Student: The target is a bacterial ubiquitin-like domain-containing protein.

Target sequence: MSQDNKSPGENSGKDHNDDDVVLEIATPNGVFRGTFDKNEKVEKVIKEVVKDRDLAEGDAFELYYGDVHLEPVNRPLVSFGLKKGRYKLTLVATGSGV

Starting antibody Fv: VH: QVQLQESGPGLVKPSETLSLTCTVSGFSISSAIIHWVRQAPGKGLEWLGVIFGLGSTAYNTPFTSRLTISVDTSKNQFSLKLSSVTAADTAVYYCARQQETALDHWGQGTLVTVSS VL: EIVLTQSPDFQSVTPKEKVTITCRASQSVDDFLHWYQQKPDQSPKLLIKHVSTLESGIPSRFSGSGSGTDFTLTINSLEAEDAATYYCQQLINFSSTFGQGTKLEIK

All structures and binding outcomes discussed here are computed predictions, not measurements.

With each chain numbered sequentially, does VL D31Q reduce the binder's hold on the target?

Tutor: Yes, the predicted hold is reduced. VL D31, in CDR-L1, forms a salt bridge with target R86, which neutral glutamine cannot do. Losing that charge pair is the likely cost, although the variant has no reliable pose to confirm it. The starting design remains the incumbent, our best so far.

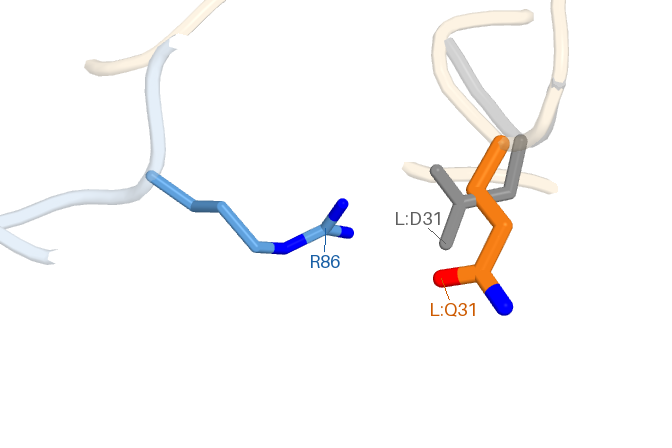
VL D31Q laid onto the earlier design's pose near target R86, with the old side chain gray, the new one orange and the target blue. Only one of the repeated predictions is pictured each time, with dashes for its possible hydrogen bonds; the description keeps to bonds found in a majority of the models.

Student: Does the VL H50R variant bind more tightly than the incumbent?

Tutor: No, it is predicted to bind less tightly, so histidine stays. VL H50, in CDR-L2, only grazes target R86. Arginine could bring two positive charges together there, but this is an inference, since the variant's placement is uncertain.

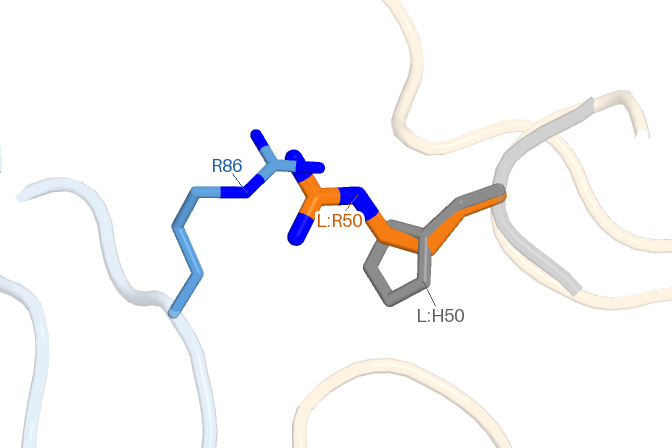
VL H50R laid onto the earlier design's pose, beside target R86.

Student: Is VH Q99E harmful or helpful?

Tutor: Helpful, by the predictions. In CDR-H3, VH Q99 hardly reaches target K83, whereas glutamate forms a salt bridge with it. The two side chains have nearly the same shape, so the added negative charge probably explains the gain. This variant becomes the incumbent.

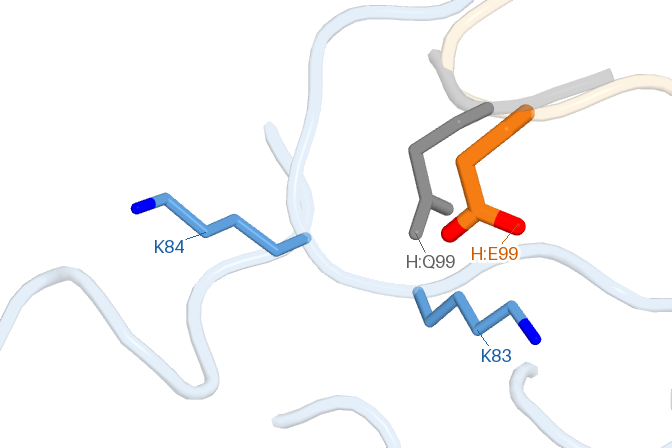
VH Q99E with target K83 and K84.

Student: Do VH S31N and VH T57L together loosen the hold?

Tutor: No, the computed hold is about the same, and neither is kept. At VH 31, in CDR-H1, asparagine rests against target V78 as serine does, but a backbone hydrogen bond to target G81 disappears. At VH 57, in CDR-H2, both side chains merely brush target V68, while neighboring VH S56 comes to lie against it.

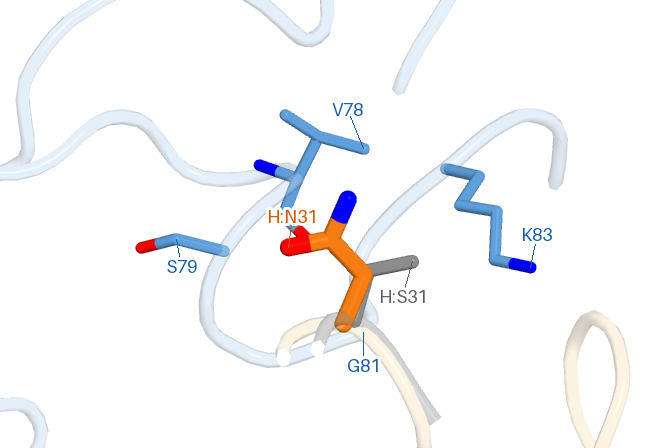
VH S31N with target V78, S79, G81 and K83.

Student: Does VH S56L give tighter binding than the incumbent has?

Tutor: Yes, far tighter in the prediction. Serine at this CDR-H2 position only skims target V68 and H69, while leucine settles against target V68 and F80. Covering those hydrophobic side chains seems to outweigh the loss of the backbone hydrogen bond between VH S31 and target G81. The replacement is carried forward.

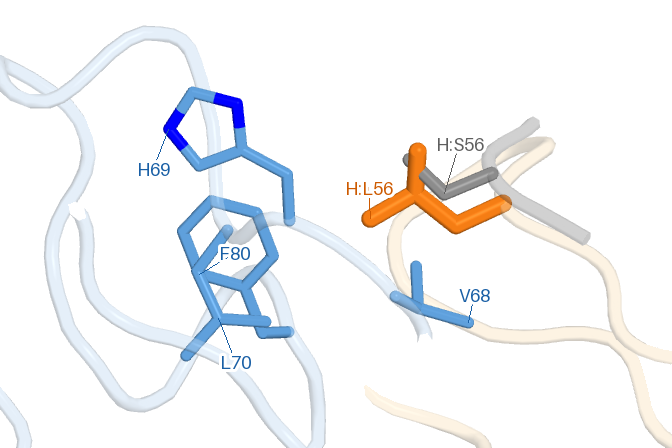
VH S56L with target V68, H69, L70 and F80.

Student: Is the pair VL I92Q and VL F94Y harmful or helpful?

Tutor: Harmful, as modelled, so both are set aside. They sit in CDR-L3. VL I92 lies against target K88, but glutamine makes only glancing contact with target K88 and Y65. Tyrosine at VL 94 keeps phenylalanine's contacts with target Y65 and V68 and loses target G66. Poorer packing may be responsible, even though VL D30 is no longer close to the like charge of target E24. Neither replacement can be blamed alone.

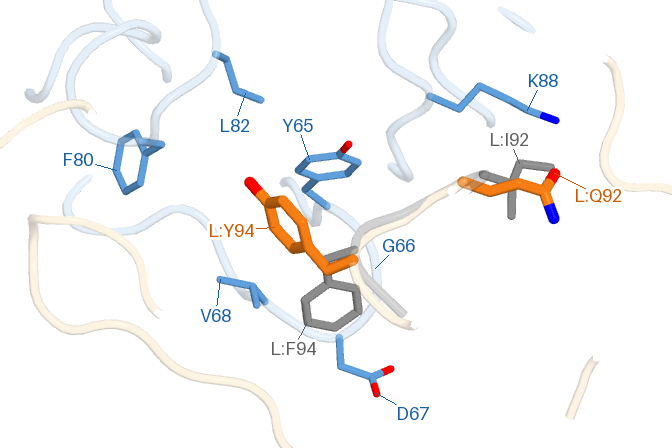
VL I92Q and VL F94Y with target residues including Y65, G66, V68 and K88.

Student: Does VH F52R weaken the hold on the target?

Tutor: Yes, the expected hold is much weaker, and the incumbent stands. VH F52, in CDR-H2, nestles among target Y65, V68 and F80. Arginine would put a charge into this largely hydrophobic cluster, which is probably costly, though no dependable pose emerges to show its contacts.

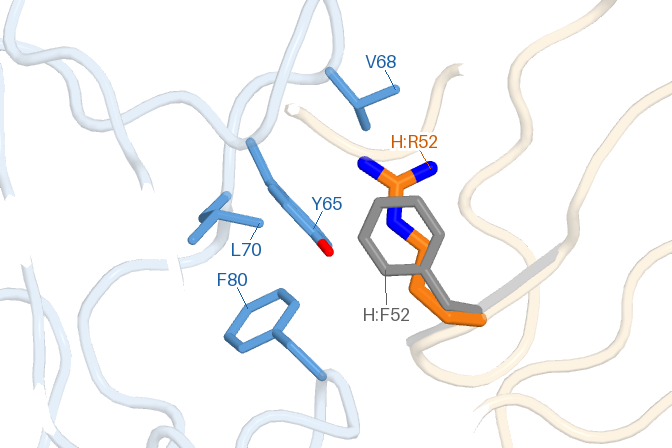
VH F52R laid onto the earlier design's pose, with target Y65, V68, L70 and F80.

Student: Does the VH L54I variant bind more tightly than the incumbent?

Tutor: No, less tightly according to the prediction, so leucine stays. In the incumbent, this CDR-H2 leucine just brushes target R75, while isoleucine sits against the helical target residues S79 and F80. That looks like closer packing, so the contacts do not explain the result.

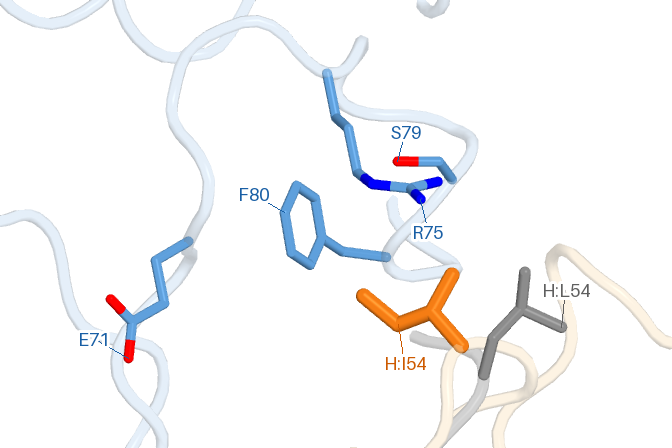
VH L54I with target E71, R75, S79 and F80.

Student: Is combining VL F94L with VL S95R harmful or helpful?

Tutor: Helpful, and by a large predicted margin. In CDR-L3, leucine at VL 94 retains the contacts with target Y65 and V68 and gives up target G66. VL S95 has no consistent partner, but arginine reaches target D67 and forms a salt bridge. That bridge is a plausible contributor, although neither replacement appears alone, so the credit belongs to the pair. Both join the incumbent.

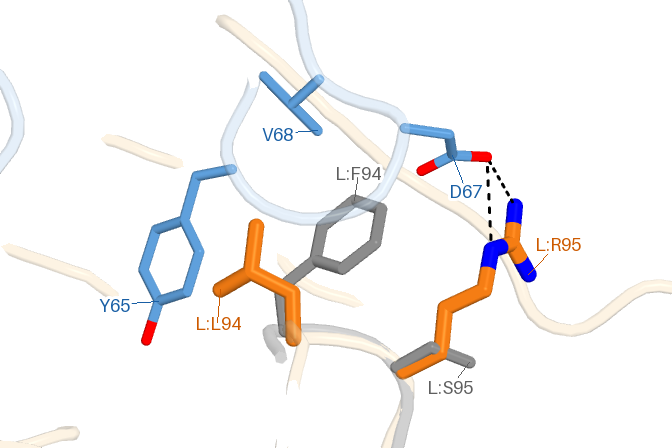
VL F94L and VL S95R with target Y65, D67 and V68, the old binder laid onto the new pose.

Student: Does VH L56M reduce the hold?

Tutor: No, the modelled hold is essentially unaffected. Methionine covers target V68 and F80 as leucine does, suggesting that either flexible hydrophobic side chain suits this spot. VH L54 gains contact with target R75, and VH T101 with target Y87, without evident benefit. The incumbent keeps leucine.

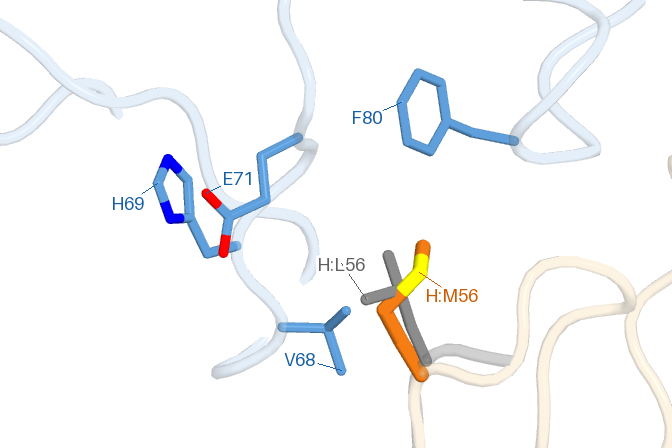
VH L56M with target V68, H69, E71 and F80.

Student: Does the VH E100A variant bind more tightly than the incumbent?

Tutor: No, it is expected to bind about as tightly, and it is not adopted. VH E100, in CDR-H3, lies along target K84 and G85, whereas alanine only grazes those two and target Y87. This glutamate forms no salt bridge with the lysine, which may be why its charge and length are dispensable.

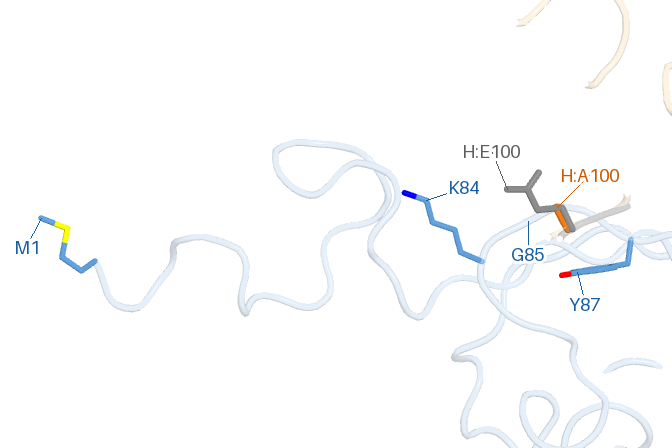
VH E100A with target M1, K84, G85 and Y87.

Student: Are VH S31H and VL L54Y together harmful or helpful?

Tutor: Neither, the predictions suggest, so the incumbent is unchanged. Histidine at VH 31 meets target V78 just as serine does. At VL 54, in CDR-L2, neither leucine nor tyrosine makes lasting contact with the target. VL R95 adds some packing against target D67, but the interface is otherwise much the same.

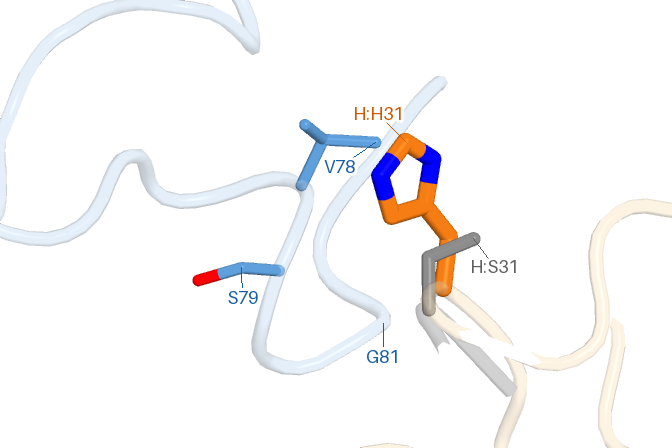
VH S31H with target V78, S79 and G81.

Student: Do VH F52K and VL D30E together reduce the hold?

Tutor: Yes, the predicted hold falls sharply, and both are dropped. In the incumbent, VH F52 contacts target Y65, V68 and F80, and VL D30, in CDR-L1, forms a salt bridge with target K88. The variant cannot be placed with confidence. I suspect the lysine, because arginine alone at VH 52 also fares badly, while VL D30E preserves its charge. Still, their effects are not separated here.

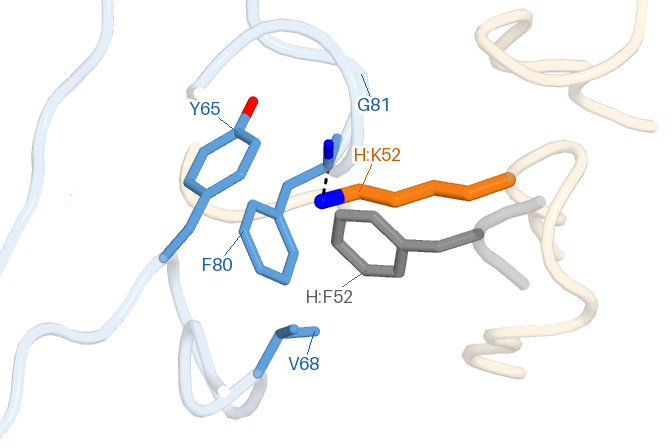
VH F52K with target Y65, V68, F80 and G81.

Student: Does the variant with VH L56F and VL K49F bind more tightly than the incumbent?

Tutor: No, its computed binding is weaker, so neither is kept. Phenylalanine at VH 56 contacts target V68 and F80 as leucine does, and VL 49, in the framework, has no stable target contact before or after. VH L54 even gains contact with target R75, and VH T101 with target Y87. The contacts leave the decline unexplained, and either replacement could cause it.

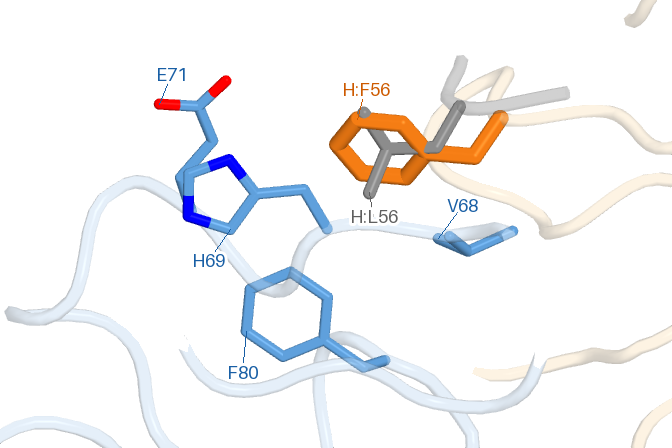
VH L56F with target V68, H69, E71 and F80.

Student: Is VH F52Y harmful or helpful?

Tutor: Very harmful, by the predictions, so phenylalanine stays. Tyrosine still meets target V68 and F80 but loses target Y65. VH L54 also loses the contacts it makes with target S79 and F80 in the incumbent, while VH T101 gains target Y87. Tyrosine adds only a hydroxyl, so this site seems to have little tolerance for extra bulk or polarity.

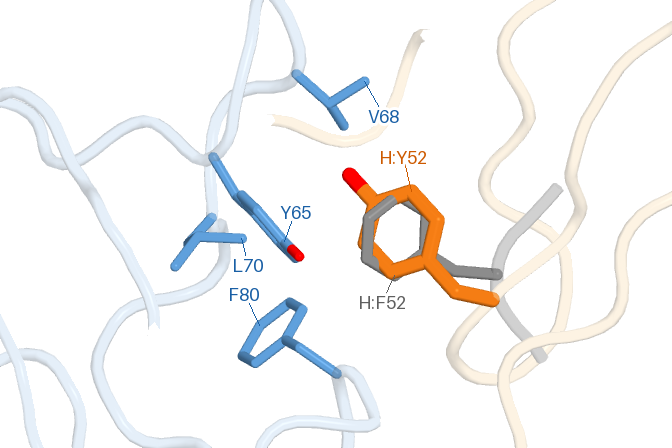
VH F52Y with target Y65, V68, L70 and F80.

Student: Which design is best overall?

Tutor: The one carrying VH S56L, VH Q99E, VL F94L and VL S95R. It is predicted to bind far better than the start, and its interface is modelled with confidence.

Its sequence: VH: QVQLQESGPGLVKPSETLSLTCTVSGFSISSAIIHWVRQAPGKGLEWLGVIFGLGLTAYNTPFTSRLTISVDTSKNQFSLKLSSVTAADTAVYYCARQEETALDHWGQGTLVTVSS VL: EIVLTQSPDFQSVTPKEKVTITCRASQSVDDFLHWYQQKPDQSPKLLIKHVSTLESGIPSRFSGSGSGTDFTLTINSLEAEDAATYYCQQLINLRSTFGQGTKLEIK

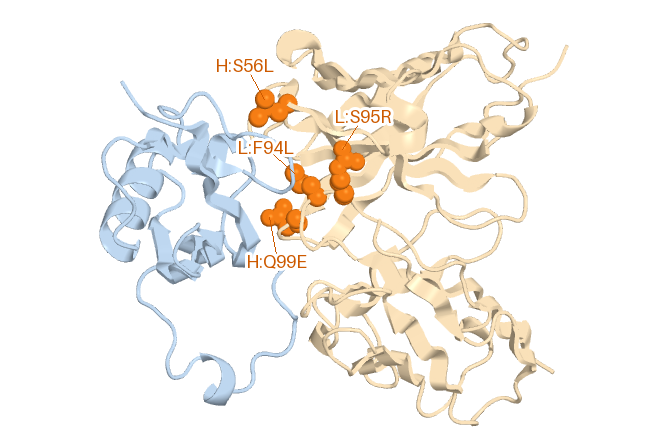
The whole final complex, with the target pale blue, the binder pale orange and the side chains that differ from the start as orange spheres.

Student: What does this target want from a binder?

Tutor: The predictions favor hydrophobic cover over target Y65, V68 and F80. That means phenylalanine at VH 52 and leucine or methionine at VH 56, supported by leucines at VH 54 and VL 94. VH Q98 adds a hydrogen bond to target Y65.

Around that patch, they favor complementary charges: VH E99 for target K83, VL D31 for target R86, VL D30 for target K88, and VL R95 for target D67. Single replacements support the first two, while the others change only in pairs. VH 31 and VH 100 tolerate the alternatives tried.

Above all, they argue against a charge or a hydroxyl at VH 52. They also disfavor glutamine at VL 31, arginine at VL 50, isoleucine at VH 54, VL I92Q with VL F94Y, and VH L56F with VL K49F. Extra contact alone does not reliably improve predicted binding, so the favored side chain is one whose shape and charge suit the part of the target it faces.